The starting design is an antibody Fv set against a PTS EIIA type-4 domain-containing protein from Bacilli.

Target sequence: MIAILVGSHGNYAKEALKSAEMVIGEQKNTAYFTLTEMMDLSMTIEAAEVAYQSLDKETGTLILTDIVGGTPTNVATVLKKKGKNISLLAGFNMPLLLEALLNREQELEELVVYLKELFEGTLTEII

Starting design: VH: QVQLQQSGAELVKPGASVKISCKASGVNSTDLPANWVKQRPGKGLEWIGQIFFFLGITNYNGKFKGKATLTADKSSSTAYMQLSSLSSEDSAVYFCARKIRRPGEKPMHYWGQGTSVTVSS VL: DIQMTQTTSSLSASLGDRVTISCRASQDIKNYLNWYQQKPDGTVKLLIYYASKLQSGVPSRFSGSGSGTDYSLTISNLEQEDIATYFCQQLEKAPSTFGGGTKLEIK

Folding the sequences together gives this model.
Amino acid sequence: MIAILVGSHGNYAKEALKSAEMVIGEQKNTAYFTLTEMMDLSMTIEAAEVAYQSLDKETGTLILTDIVGGTPTNVATVLKKKGKNISLLAGFNMPLLLEALLNREQELEELVVYLKELFEGTLTEII
Amino acid sequence: QVQLQQSGAELVKPGASVKISCKASGVNSTDLPANWVKQRPGKGLEWIGQIFFFLGITNYNGKFKGKATLTADKSSSTAYMQLSSLSSEDSAVYFCARKIRRPGEKPMHYWGQGTSVTVSS
Amino acid sequence: DIQMTQTTSSLSASLGDRVTISCRASQDIKNYLNWYQQKPDGTVKLLIYYASKLQSGVPSRFSGSGSGTDYSLTISNLEQEDIATYFCQQLEKAPSTFGGGTKLEIK
């Protein structure tokens, strides 16, 4: 099953995974990394590598980060360049995370297409 | 054997509405989207939109907003497309296309047989 | 919208031939490209996804290649059952768009 690594400023990634599990139950083969106020780029890279190494990467890895151009995304880009079979999406939300977790039996590239198509409809004005 | 079965051909008058169904048989596939495609004779293919069964999220090609309405019934693995305020430009074959997951297998891509809609005065 | 162009609308070839069908995108689509076969009876099947990956159950004589804006479908050792129209589709950016199709006939 595709590994999912979530990265963010502060606890957003951690709490997003917790919230997702409230909706769909416990999820295996997931990890997160966090940029805190006390961390520099090097420390954040190390944290992300530890999280990445905890994953079963056989079927590929999807990295989700909070903001294009932010430090977590730059860190994830370093992992993508060094690793094998990694896709990276920046700017995730709760519907996107839920669907990513539920659809991991696809090939990684197909999951990326699935999520890119989903994303446009994830923000809905009610009434 | 997995099949996508679309509802039958429709002959309708201008201004009417039609609702086309697309049912996956042989599996319970509730987590994969249904896509709809329009094909007019001698014209290319146009993507209309898609519906995601789990959250009910829909995305539309802007050209079809207000024309097409997509819905789904998870319990029967059936997707629906309603076309409203029909005109001659809506005469076409309409396809549904879905990934369908059989238990223990990777998803495979399927297209329905197409549904012909003819709008005549 | 991303425009997909198949400049060859019709192509004739002989049994056993190798044919190549081209598809060009108006901008980089990052290999998010599918190839479909539509038989004369209207039946549509996916052949290739992600530019070069073969769908399960599709004969190995079909292959896909390309990157960026330029993509190709190759059919080696052409068979009678390969009479069809072939479409490319980009999935990089909504709305998803199709090429105009290339009709393949056998002499």

All structures here are computed, and every verdict on binding comes from prediction, not measurement. Numbering runs sequentially along each chain. Binder residues are marked heavy or light, and all others belong to the target.

Heavy Phe52, Phe54, Leu55 and Ile57, in CDR-H2, cover a largely nonpolar patch that includes Pro95, Leu102, Tyr114 and Leu118. Nearby, heavy Lys99, Arg101 and Lys106 and light Lys53 form salt bridges with an acidic stretch from Glu105 to Glu110. Light Tyr32 and Leu91 rest against Val113.

## Variant 1: heavy L32P and K106L

Heavy Leu32, in CDR-H1, grazes Asn103, Gln106 and Tyr114, while heavy Lys106, in CDR-H3, pairs with Glu107. In the prediction, swapping them for proline and leucine seems to help binding, and both swaps are kept.

The proline has no stable contact, and the new leucine only brushes Glu107. That salt bridge appears dispensable, but the contacts do not explain the gain.

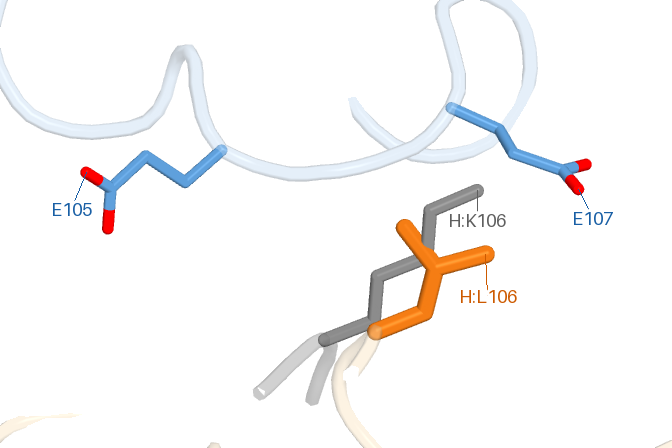
Heavy K106L beside Glu105 and Glu107, with the old side chain gray, the new one orange and target residues blue. The close-ups each come from a single predicted structure, whose polar contacts are dashed; the text counts only contacts that most of the models share.

## Variant 2: heavy P33Y and light Y49F

Heavy Pro33, in CDR-H1, lies against Tyr114. Light Tyr49, a framework residue, touches Glu107 and Glu110 and hydrogen-bonds to the former. Grafting both swaps onto the best design so far leaves its predicted grip about the same, so neither is kept.

Both new rings preserve the packing, and heavy Pro32 now reaches Tyr114. The hydrogen bond vanishes with the hydroxyl, a loss that may be minor or offset by the other swap.

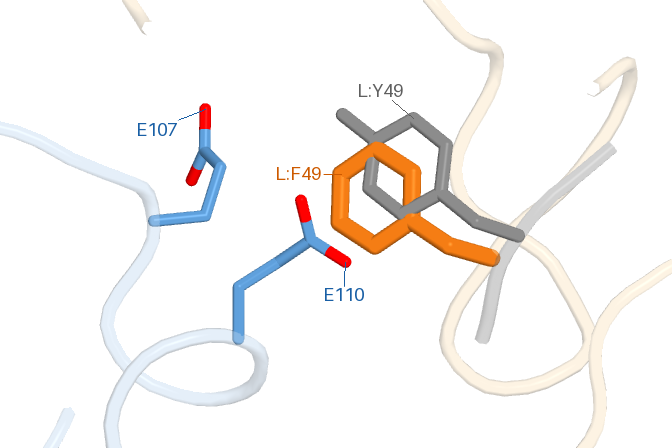
Light Y49F with Glu107 and Glu110.

## Variant 3: heavy P107N and light Y49H

Heavy Pro107, in CDR-H3, sits against Gln106, and light Tyr49 meets Glu107 and Glu110. With asparagine and histidine there, the modelled interaction loses strength against the best design so far.

The asparagine makes only glancing contacts, and the histidine keeps just Glu110. Heavy Lys99 and His109 also lose their bonds to Glu110, suggesting that the disturbance spreads through the polar network.

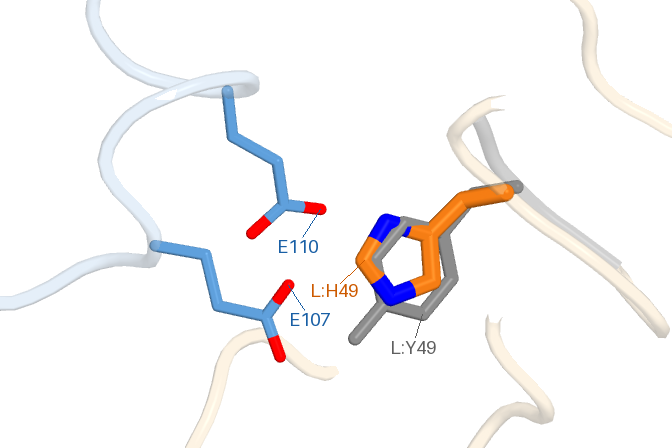
Light Y49H with Glu107 and Glu110.

## Variant 4: heavy L106Y and light Y32W

Heavy Leu106 skims Glu107, and light Tyr32, in CDR-L1, covers Val112 and Val113. Enlarging both seems to hurt predicted binding badly.

The binder cannot be placed reliably, so its new contacts are unknown. Crowding is plausible, but neither swap can be blamed alone.

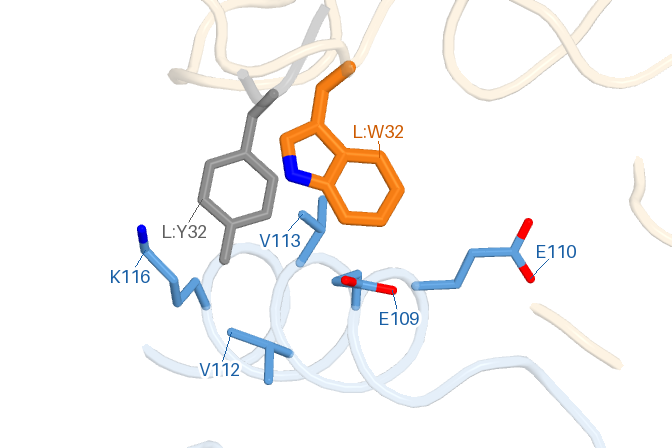
Light Y32W near Val112, Val113 and neighbouring target residues.

## Variant 5: heavy K99T and P107Y

In CDR-H3, heavy Lys99 hydrogen-bonds to Gln106 and pairs with Glu110, while heavy Pro107 leans on Gln106. Bringing these swaps into the best design so far greatly loosens its computed grip.

Again no trustworthy pose emerges. Threonine is short and uncharged and cannot replace the salt bridge, though the tyrosine may also distort the loop.

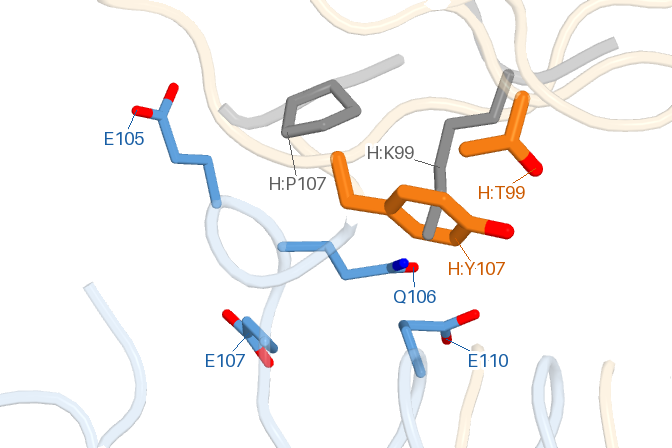
Heavy P107Y and K99T with Glu105, Gln106, Glu107 and Glu110.

## Variant 6: heavy L55S

Heavy Leu55, in CDR-H2, rests on Pro95. With serine in its place, the predicted interaction is far weaker than that of the best design so far.

The serine gives up Pro95 and hydrogen-bonds to Glu99. Nonpolar cover of the proline ring is probably worth much more than a polar bond that must compete with water.

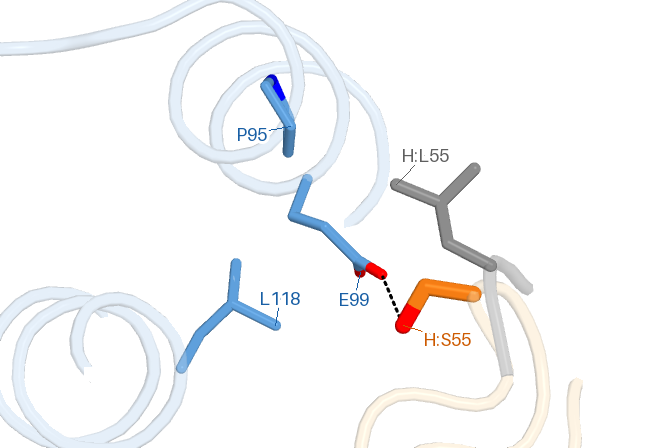
Heavy L55S among Pro95, Glu99 and Leu118.

## Variant 7: heavy P107S

Heavy Pro107, which contacts Gln106, now changes alone. In the model, serine seems to hurt binding.

It only grazes Glu105 and Gln106. Proline likely supplies both packing and loop rigidity, which fits the setbacks of the variants carrying asparagine or tyrosine here.

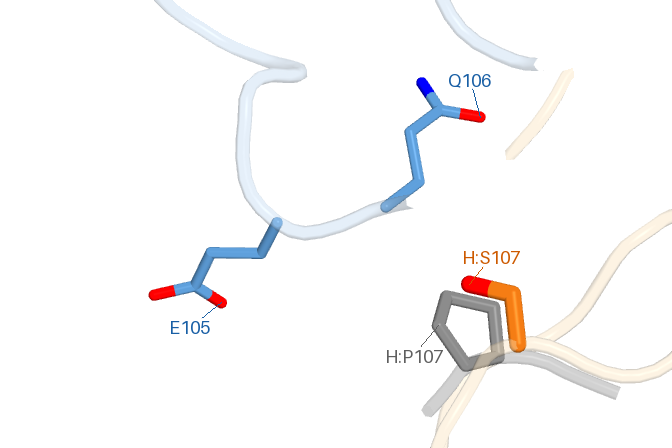
Heavy P107S beside Glu105 and Gln106.

## Variant 8: light K53L

Light Lys53, in CDR-L2, forms salt bridges with Glu107 and Glu109. Putting leucine there loosens the predicted grip of the best design so far.

The leucine finds no lasting partner, and light Tyr49 loses its hydrogen bond to Glu107. A positive charge appears to matter at this part of the acidic stretch.

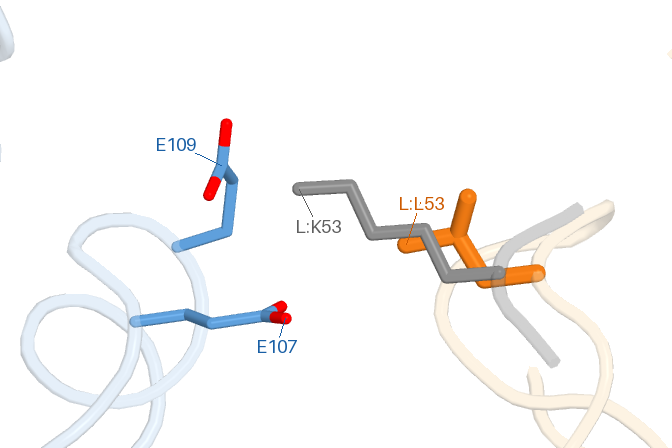
Light K53L with Glu107 and Glu109.

## Variant 9: heavy I57L

Heavy Ile57, in CDR-H2, fits against Leu118, Gly121 and Thr122. The leucine variant's computed interaction loses strength against the best design so far.

Of those contacts, only Thr122 remains. The two side chains are equal in size, so isoleucine's branch near the backbone probably suits this surface better.

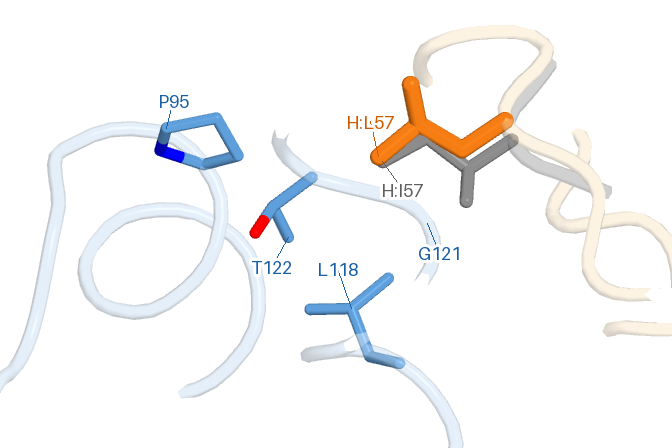
Heavy I57L with Pro95, Leu118, Gly121 and Thr122.

## Variant 10: heavy P33Q

Heavy Pro33, lying against Tyr114, becomes glutamine. The swap seems to help predicted binding and is carried forward.

Glutamine touches the same tyrosine, so the contacts give no clear reason. Removing one of two adjacent prolines may let CDR-H1 settle better, although tyrosine here, paired with light Y49F, brings no net gain.

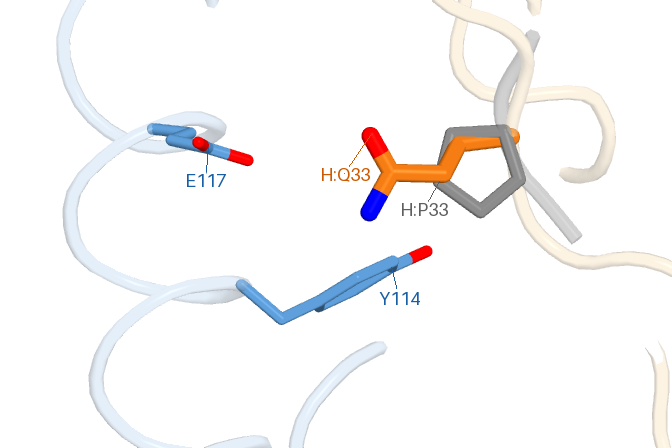
Heavy P33Q beside Tyr114 and Glu117.

## Variant 11: heavy P32L and light A94L

Heavy Pro32 by now rests on Tyr114, and light Ala94, in CDR-L3, scarcely reaches Glu120. Grafting leucine into both positions greatly improves the modelled grip, making this the best design so far.

The restored heavy Leu32 lies against Asn103, Gln106 and Tyr114. Light Leu94 meets Glu117 and Glu120, presumably along their nonpolar stems, and heavy Asn59 gains contact with Glu120. Fuller packing is the likely cause, though the shares of the two swaps cannot be separated.

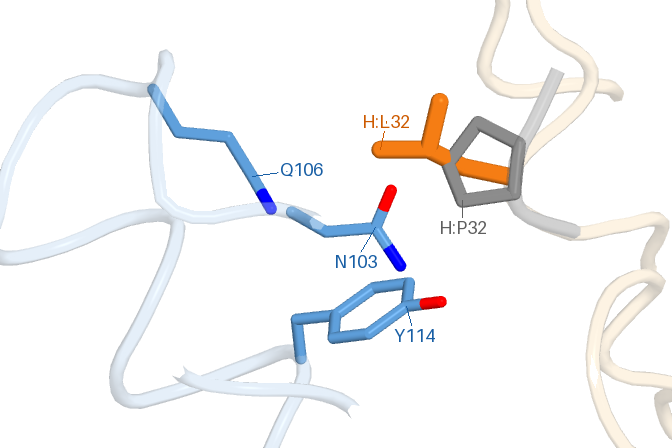
Heavy P32L with Asn103, Gln106 and Tyr114.

## Variant 12: heavy I57L

In the updated design, heavy Ile57 still touches Leu118, Gly121 and Thr122. With leucine, the predicted interaction is weaker than that of the best design so far.

Leucine holds Leu118 and Thr122 but misses Gly121, and heavy Phe54 loses a contact with Ile24. The same outcome in two backgrounds supports a preference for isoleucine's shape.

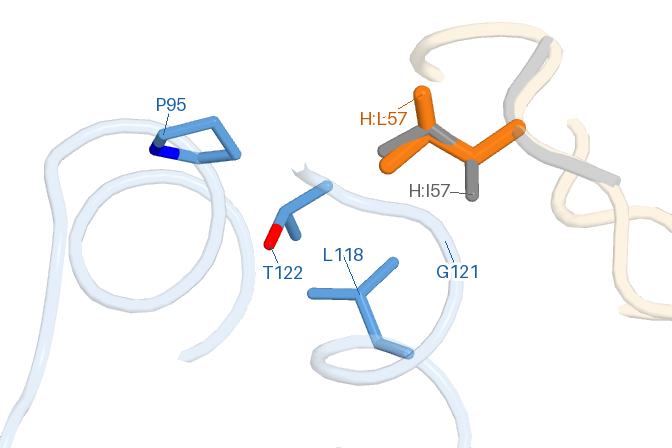
Heavy I57L among Pro95, Leu118, Gly121 and Thr122.

## Variant 13: heavy Q33M and R102P

Heavy Gln33 contacts Tyr114, while heavy Arg102, in CDR-H3, has no consistent target partner. Together the swaps seem not to matter for computed binding, and they are left out.

Methionine keeps Tyr114, and the proline stays unengaged. Heavy Leu32 and Lys99 gain hydrogen bonds involving backbone atoms, to Tyr114 and Glu110 respectively, while heavy Phe54 loses Ile24. These shifts may cancel.

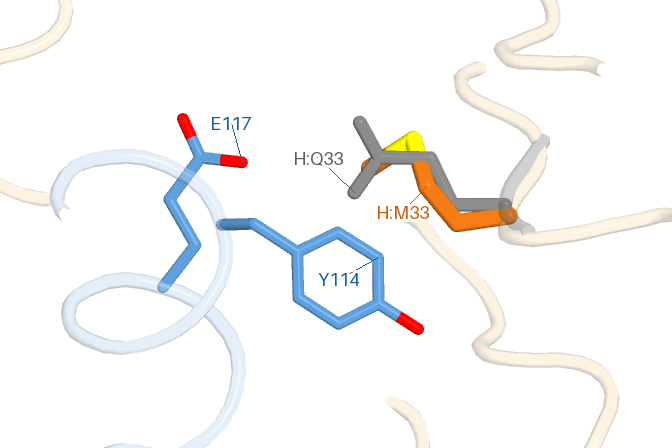
Heavy Q33M beside Tyr114 and Glu117.

## Variant 14: heavy L32F and L106K

Heavy Leu32 sits against Asn103, Gln106 and Tyr114, and heavy Leu106 now also leans on Gln106. Adding these swaps to the best design so far sharply loosens its predicted grip.

Phenylalanine keeps the same partners, while the lysine makes no steady contact and does not recover its original salt bridge. Heavy Lys99 and Pro107 gain packing on Gln106 and Glu105 respectively. The contacts hardly explain so large a drop, though a bulky ring or the lost leucine contact could contribute.

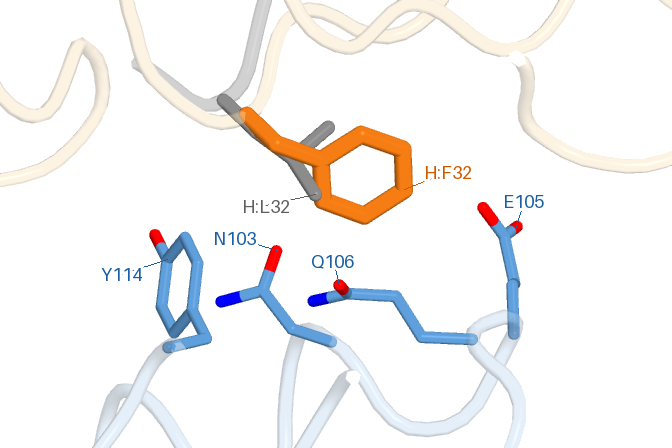
Heavy L32F with Asn103, Glu105, Gln106 and Tyr114.

## The final design and what the target wants

The best design overall is variant 11, predicted to bind far better than the start. It carries heavy P33Q, heavy K106L and light A94L, with heavy Leu32 back in place.

Final design: VH: QVQLQQSGAELVKPGASVKISCKASGVNSTDLQANWVKQRPGKGLEWIGQIFFFLGITNYNGKFKGKATLTADKSSSTAYMQLSSLSSEDSAVYFCARKIRRPGELPMHYWGQGTSVTVSS VL: DIQMTQTTSSLSASLGDRVTISCRASQDIKNYLNWYQQKPDGTVKLLIYYASKLQSGVPSRFSGSGSGTDYSLTISNLEQEDIATYFCQQLEKLPSTFGGGTKLEIK

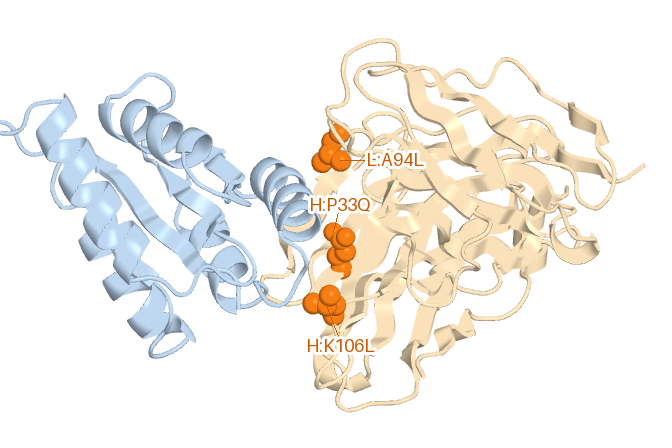
The whole final complex, with the target pale blue, the binder pale orange and side chains that differ from the start as orange spheres.

On the patch around Pro95 and Leu118, the predictions favor closely fitted nonpolar side chains, most clearly heavy Leu55 and Ile57. Heavy Phe52 and Phe54 also line it, and heavy Gln50 and Asn59 hydrogen-bond to Glu117, but these are untested. Along the acidic stretch, the predictions favor a positive charge at light 53 and proline at heavy 107, and probably heavy Lys99 as well. Glutamine is favored over proline at heavy 33. Leucines at heavy 32, heavy 106 and light 94 look useful, on evidence from paired swaps only.

The predictions argue against a small polar residue at heavy 55, altered branching at heavy 57, and removal of light Lys53 or heavy Pro107. More tentatively, they disfavor larger aromatics at heavy 32, heavy 106 and light 32. Even beside this acidic surface, positive charge seems worth having only where it holds a steady partner.